Binder edits against a DUF4442 domain-containing protein

The target is a DUF4442 domain-containing protein from a Flavobacteriales bacterium.

Target sequence: MKSAELLDRLMAGAKQSAWGLKKLNFTLLRVIPFNLPHKFKITRITDELVETELPFRRKNLNHLKGIHACAMATLAEYTTGLFLLSKSSSGGYRLIMKSIHVEYHYQARSKVTASFGMSAEEFDRKVKAPLERDGLLLDEFSVKLYDVDQNLVATGTMEWQLKDWKKVKSK

Starting binder sequence: MDIYEAYMETMEELFYELLDELEKNASGDGKKLLKKIRRKFEKAVKNRDIPEMERLVDELQDRLE

A model of the two together, with the target as the first chain:
């Protein structure tokens, strides 16, 4: 089984059941070793949405016992990148984050959640069509992060570069 | 870590979590069955047989409901 086919199958399983989601979560923490100590968790994945969680634990805290600013930045990157990756077929998109900007609005002293998605129509217009046309896309994707009381703790804006590996032709 | 190695490690962790849970309430005959399943899993790991590892993990999960 090719690596891209395994990832596609894990993503599909995660959309279908809690068991599939658990397999994806455990596997992704090992694929991205930077994320493993922080225990980022996908709480829901559909064709149009990814929901994630950053747990309130010692390895995620700053010196003031709040959620570390860079852990929140990583959650934002993980959430938006995972959504875009979940939309690629057989690992057809290569994703590289070109920049990240995060504004912090409220001190986070609980677990933090994020949610990112697009309708199928929005994804086709904003991502799929330009990528098919040009073979390359550089675009901005924004995500809001909330604490358990629904306070807006941060807003992340990532520039993601996408390439369609199967359709890019060198000239 | 590549995704195959990550998935094998995931299957190993899930297998032993499920096995431990099932063994808590297993009868003598149930424990014998779980021992045979564990031997099959250990062989699949040695052979790097991901489809068989996955099949056995899913079998344990199904037994827990």
């Amino acid at each position: 089984m090719k690596s891209a086919e395994l990832l596609d199958r894990l993503m599909a399983g995660a959309k279908q059941s809690a068991w599939g989601l658990k397999k994806l979560n455990f596997t992704l923490l090992r694929v991205i070793p930077f994320n493993l100590p922080h225990k980022f968790k996908i709480t829901r994945i559909t064709d149009e949405l990814v929901e994630t969680e950053l747990p309130f634990r010692r390895k995620n805290l700053n010196h003031l016992k709040g959620i570390h600013a860079c852990a929140m930045a990583t959650l934002a990157e993980y959430t938006t990148g995972l959504f875009l990756l979940s939309k690629s077929s057989s690992g057809g998109y290569r994703l590289i984050m070109k920049s990240i900007h995060v504004e912090y609005h409220y001190q986070a002293r609980s677990k933090v959640t994020a949610s990112f998605g697009m309708s199928a129509e929005e994804f086709d217009r904003k991502v799929k069509a330009p990528l098919e046309r040009d073979g390359l896309l550089l675009d901005e994707f924004s995500v809001k992060l909330y604490d358990v009381d629904q306070n807006l703790v941060a807003t992340g804006t990532m520039e993601w570069q996408l390439k369609d590996w199967k359709k890019v032709k060198s000239k | 870590m590549d995704i195959y190695e990550a998935y094998m490690e995931t299957m190993e962790e899930l297998f032993y979590e499920l096995l431990d849970e099932l063994e808590k309430n297993a009868s003598g005959d149930g424990k014998k069955l779980l021992k045979k399943i564990r031997r099959k899993f250990e062989k699949a790991v040695k052979n790097r047989d991901i489809p068989e590892m996955e099949r056995l993990v899913d079998e344990l999960q199904d037994r827990l409901e």

All structures and effects on binding described here are computed rather than measured, so they may be mistaken.

The first variant, T10D with E54D, is predicted to be strongly deleterious. In the parent sequence, meaning the best design so far, binder T10 lies against target F26 and hydrogen-bonds to target T27, while binder E54 forms a salt bridge with target R9. The variant has no reliable binding pose. Aspartate may put charge in a sheltered spot at 10, or lack reach at 54.

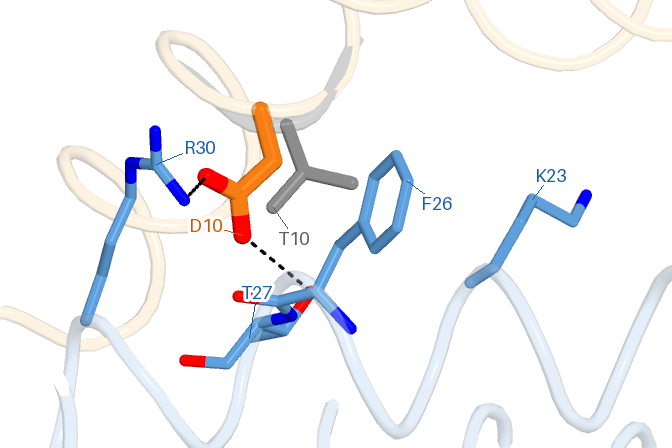
T10D near target F26 and T27, with the old side chain gray, the new one orange and target residues blue. These views use one predicted model apiece and draw its polar contacts as dashes; the description keeps to bonds found in a majority of the models.

E13D with E54K is also predicted to be strongly deleterious. The shorter binder D13 keeps the salt bridge to target R30 but no longer rests on target F26. Reversing the charge at binder position 54 removes the bridge to target R9 and brings a lysine near target K23, where repulsion is likely.

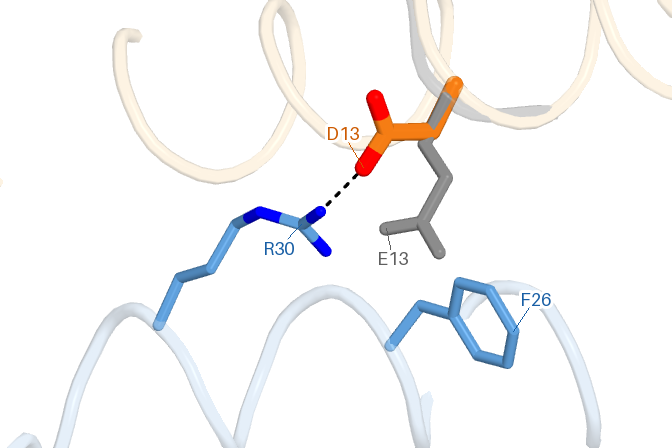
E13D beside target F26 and R30.

For I3V with Y4N, the prediction is strongly deleterious. Binder I3 normally sits among target S3, L6, L7 and V31, and binder Y4 covers the target's N-terminus, hydrogen-bonding to its backbone. Shrinking both may remove too much nonpolar surface, and the variant cannot be placed with confidence.

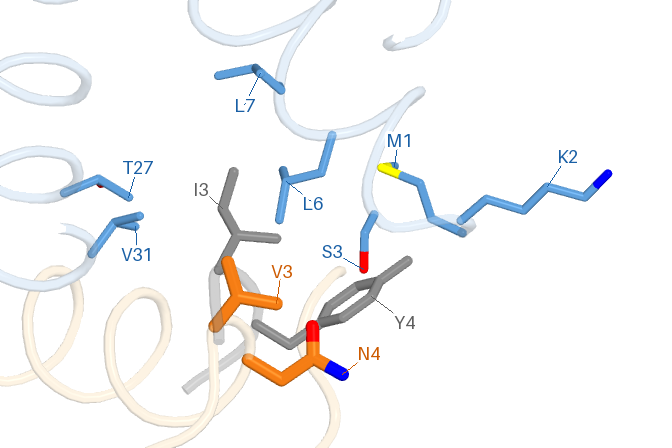
I3V and Y4N laid onto the parent's pose, near target M1, K2, S3, L6, L7 and V31.

Combining E9Y, E13D, L14M and L18F is predicted to be highly deleterious. Binder Y9 touches target R30 without the former salt bridge, and binder D13 loses target F26. Binder M14 adds contact with target K23, and binder F18 stays on target W19. The losses apparently outweigh the extra packing.

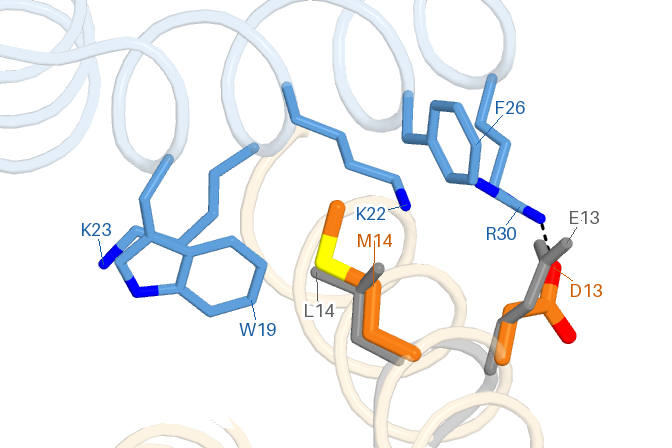
L14M and E13D with target W19, K22, K23, F26 and R30.

A6M with E13D has a strongly deleterious predicted effect. Binder M6 meets the same target residues as alanine, R30 and V31, but binder T10 loses its hydrogen bonds to target T27, and binder D13 again leaves target F26. The larger methionine may wedge the helices apart, although its effect is not isolated.

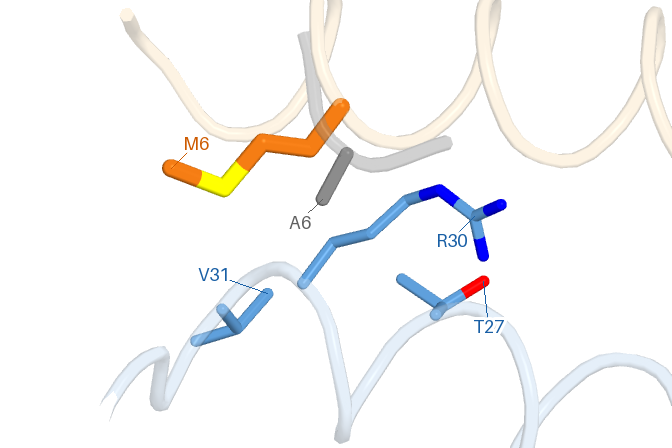
A6M beside target T27, R30 and V31.

The variant Y7F, E9S, E13D and E54A is predicted to be deleterious. Without its hydroxyl, binder F7 keeps target L6 and L10 but loses T27. Binder S9 replaces the salt bridge to target R30 with a hydrogen bond, binder D13 loses target F26, and binder A54 cannot pair with target R9. These contacts do not explain why the penalty is milder than in the earlier E13D variants.

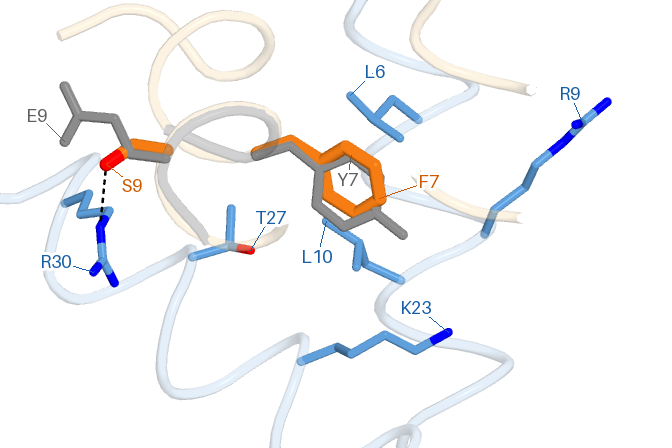
Y7F and E9S near target L6, L10, T27 and R30.

Together, M1I, I3Y, T10W and E17V are predicted to be severely deleterious, and no dependable complex emerges. Large rings at binder positions 3 and 10 may not fit where smaller side chains met the target's helices. Valine also cannot form the salt bridge that binder E17 makes with target K22.

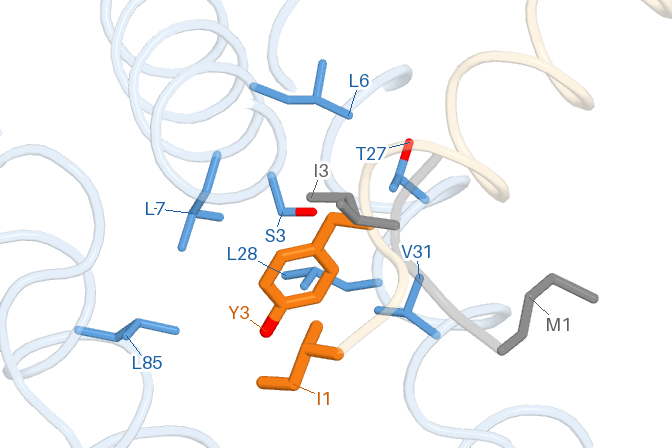
I3Y and M1I near target S3, L6, L7 and V31.

M1F with Q61M is predicted to be strongly deleterious. Binder M1 only grazes target R30 and V31, whereas phenylalanine lies against both, and binder position 61 stays on target W19. The contacts offer no clear reason for the result.

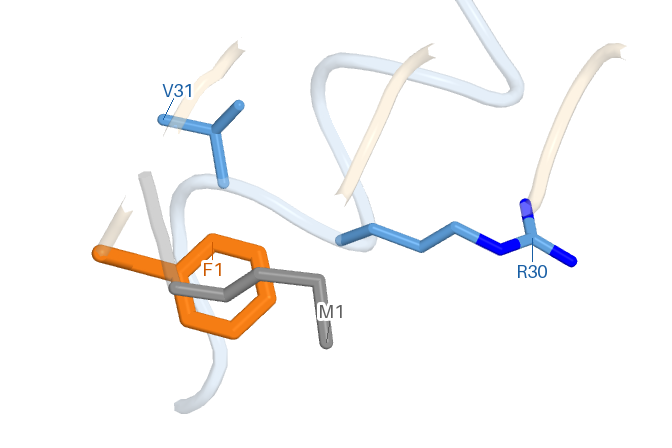
M1F beside target R30 and V31.

A strongly deleterious effect is predicted for Y7L, L14D, E17Q and D58S, whose binding pose is uncertain. Binder L14 normally nestles against target W19, K22 and F26, a largely nonpolar setting that probably disfavors aspartate. The other edits remove the binder's ring on target L6 and L10 and its acidic partners for target K22 and K23.

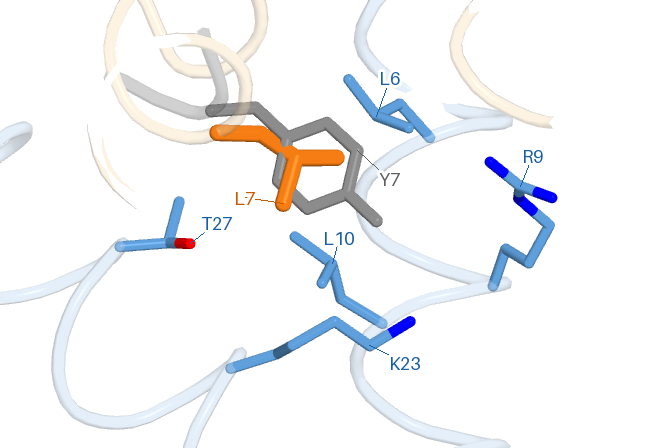
Y7L near target L6, L10 and T27.

E9S, L14F, V57I and D58P are predicted to be highly deleterious as a set. Binder F14 and I57 still touch target W19, but binder P58 gives up both the hydrogen bond to that tryptophan and the salt bridge to target K23. The bridges from binder positions 9 and 17 also disappear. Proline, lacking a backbone NH, may additionally distort the binder's third helix.

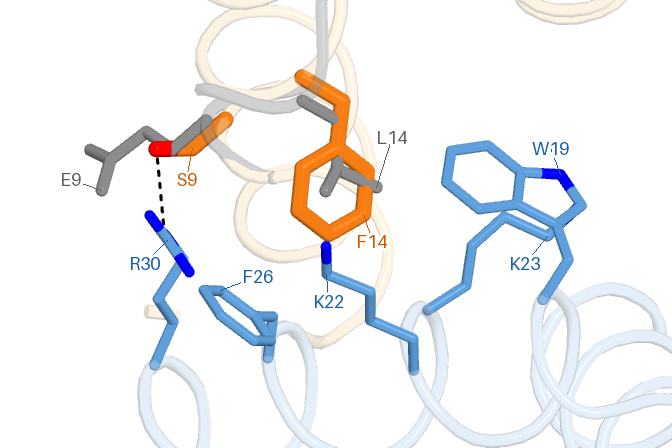
L14F and E9S with target W19, K22, K23, F26 and R30.

With M1L, A6M, L18N and Q61D, the prediction is again strongly deleterious, and the binder finds no convincing placement. Binder L18 and Q61 both lean on target W19 in the parent sequence. Short polar replacements probably cover its indole ring poorly, and methionine at binder position 6 may add crowding.

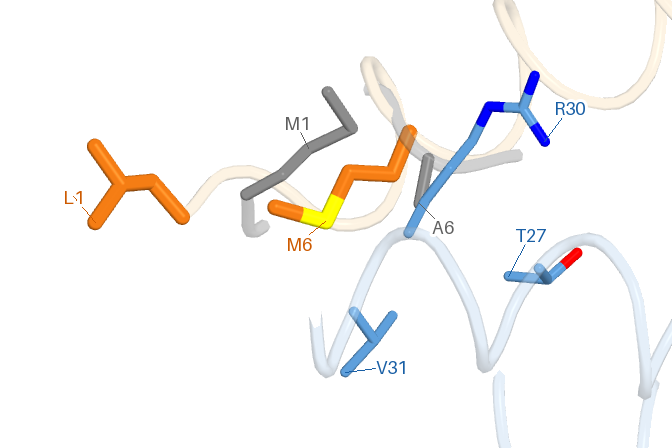
A6M and M1L near target T27, R30 and V31.

M1I with I3V is predicted to be neutral. Binder V3 keeps target S3 and L6 but no longer reaches L7 or V31. In possible compensation, binder I1 contacts target V31 and binder D2 hydrogen-bonds to target S3. The starting design remains the parent sequence.

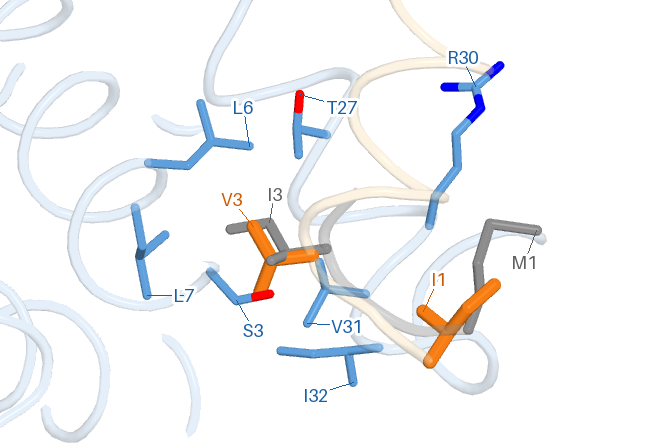
I3V and M1I near target S3, L6, L7 and V31.

The variant I3V, E13I, K43Q and I50V is predicted to be beneficial. Binder I13 trades the salt bridge with target R30 for packing against it and, unlike aspartate, retains target F26. Binder V3 again contacts target S3 and L6, while binder M1 and D2 gain hydrogen bonds to target V31 and S3, respectively. Binder E17 loses its salt bridge, and binder Y4 its hydrogen bond to target K2. Binder positions 43 and 50 have no lasting target contact before or after. A nonpolar partner for target F26 is a plausible source of the gain, but no edit is isolated. All four enter the parent sequence.

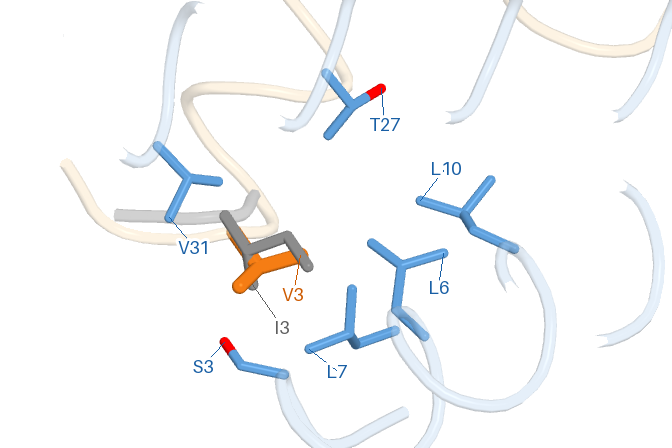
I3V near target S3, L6, L7 and V31.

On this new parent sequence, V3N, Y4Q, A6Y and T10S are predicted to be strongly deleterious, leaving no trustworthy pose. Polar amides replace the binder side chains on target L6, and a large ring replaces the alanine facing target R30 and V31. Serine keeps the hydroxyl of binder T10 but lacks the methyl that may help it pack against target F26.

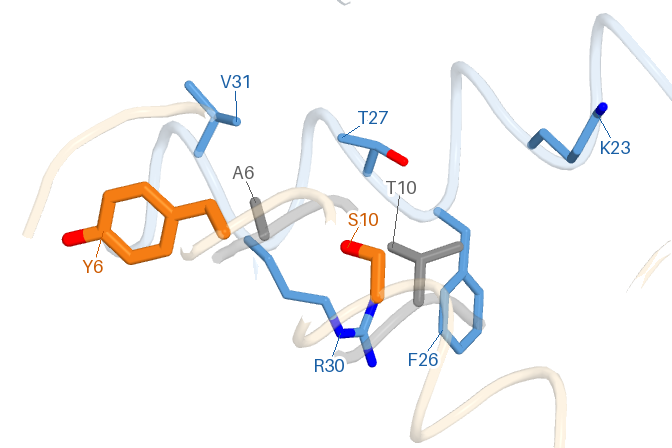
T10S and A6Y with target F26, T27, R30 and V31.

Pairing V3M with Y7T is predicted to be severely deleterious. Binder M3 extends to target L7, but binder T7 only brushes target L6, L10 and T27, which tyrosine covered. The hydrogen bonds from binder M1 and D2 vanish too. Threonine seems too small for this nonpolar patch.

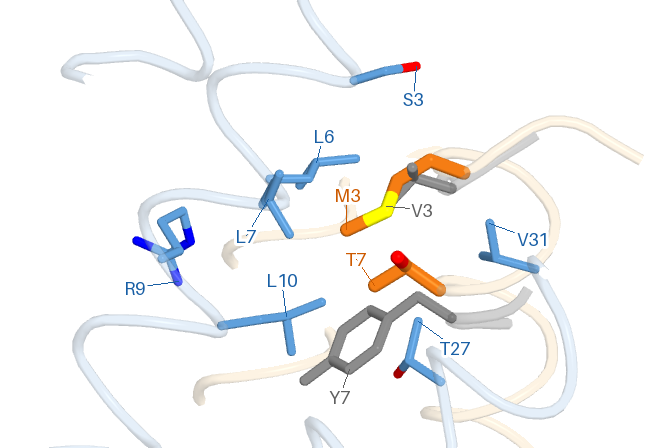
V3M and Y7T near target L6, L7, L10 and T27.

For E9N with E54R, the predicted effect is strongly deleterious, and the binding geometry is unresolved. In the parent sequence, binder E9 rests on target R30, and binder E54 bridges target R9 and K23. An arginine near those positive charges would probably be repelled, as inferred for lysine earlier.

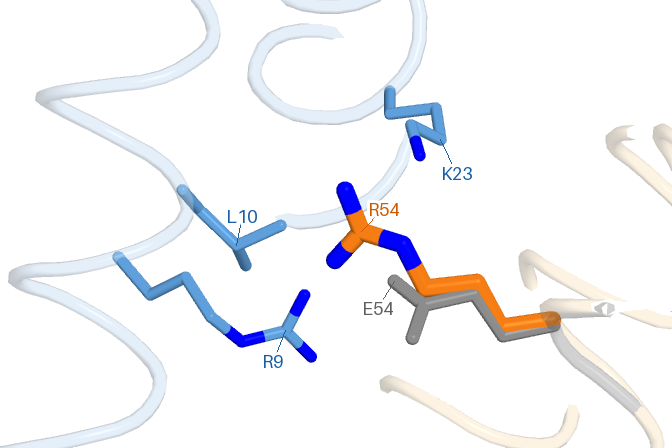
E54R laid onto the parent's pose, near target R9, L10 and K23.

A6E, I13D, L14W and E17A together are predicted to be highly deleterious, with no credible complex. Carboxylates replace nonpolar binder side chains that face target F26, R30 and V31, and the cost of stripping their water may exceed any attraction to the arginine. Tryptophan at binder position 14 could also crowd target W19 and F26.

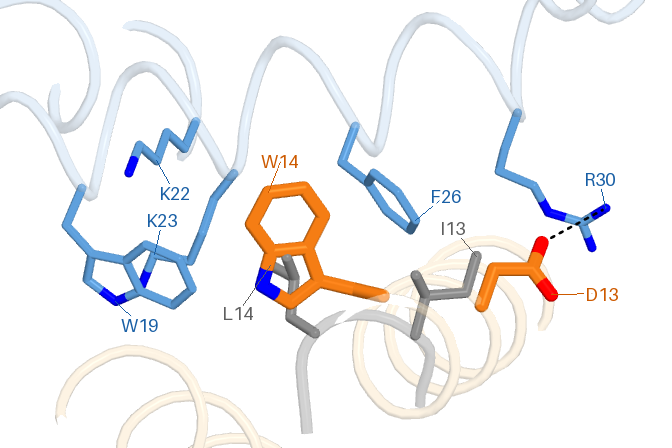
L14W and I13D with target W19, K22, F26 and R30.

Y4I with P51L is predicted to be beneficial. Binder I4 gives up tyrosine's hydrogen bond and packing with target M1 and lies against target K2, S3 and L6. Binder L51 now contacts target M1, whereas proline had no steady partner. The two may share the job of covering the target's N-terminus, though their contributions cannot be separated. Both edits join the parent sequence.

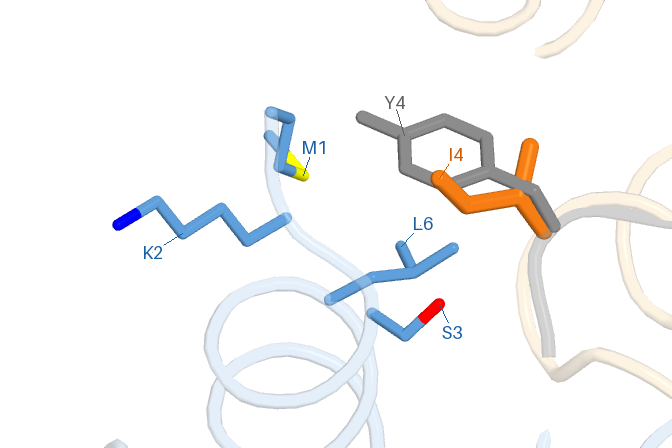
Y4I beside target M1, K2, S3 and L6.

S27D with V57A is predicted to be strongly deleterious, and the variant has no well-defined pose. Binder V57 presses against target W19, which alanine would cover less well. Binder S27 lies in a loop without steady target contact, so lost packing is the simpler explanation, although an effect on the binder's fold is possible.

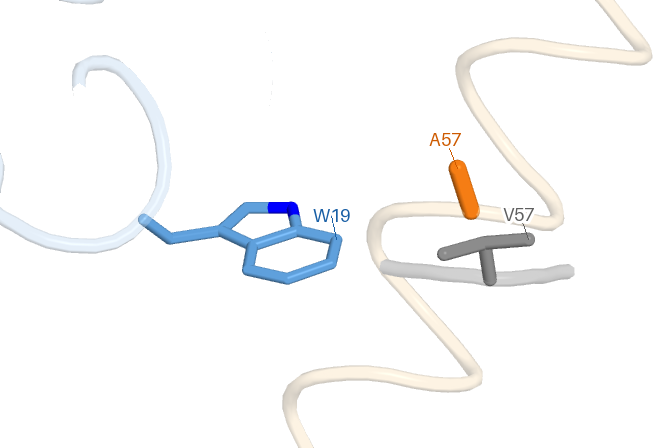
V57A beside target W19.

The best design overall carries I3V, Y4I, E13I, K43Q, I50V and P51L. It is predicted to improve on the start, and its interface is modelled with confidence.

Final binder sequence: MDVIEAYMETMEILFYELLDELEKNASGDGKKLLKKIRRKFEQAVKNRDVLEMERLVDELQDRLE

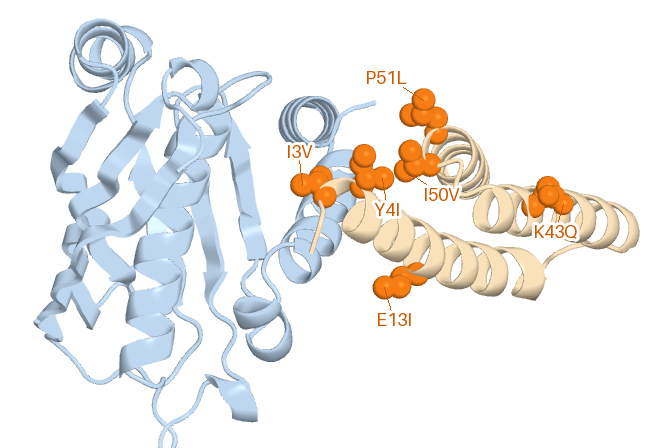
The final complex, with the target pale blue, the binder pale orange and side chains that differ from the start as orange spheres.

The predictions favor a binder whose first helix presents a mostly nonpolar face. Valine or isoleucine at 3, isoleucine at 4 and tyrosine at 7 cover the region around target L6, with leucine at 51 on target M1. Small residues suit the approach to target T27, R30 and V31: alanine at 6 and a hydrogen-bonding threonine at 10. Binder I13 and L14 cover target F26, and binder L14, L18, V57 and Q61 surround target W19. On the third helix, acidic binder E54 and D58 pair with target R9 and K23.

The predictions disfavor bulk at binder positions 6 and 10, aspartate at 10, 13 or 14, polar amides at 3 and 4, smaller side chains at 7 or 57, positive charge at 54 and proline at 58. Every variant combines edits, so these preferences for single positions remain inferences.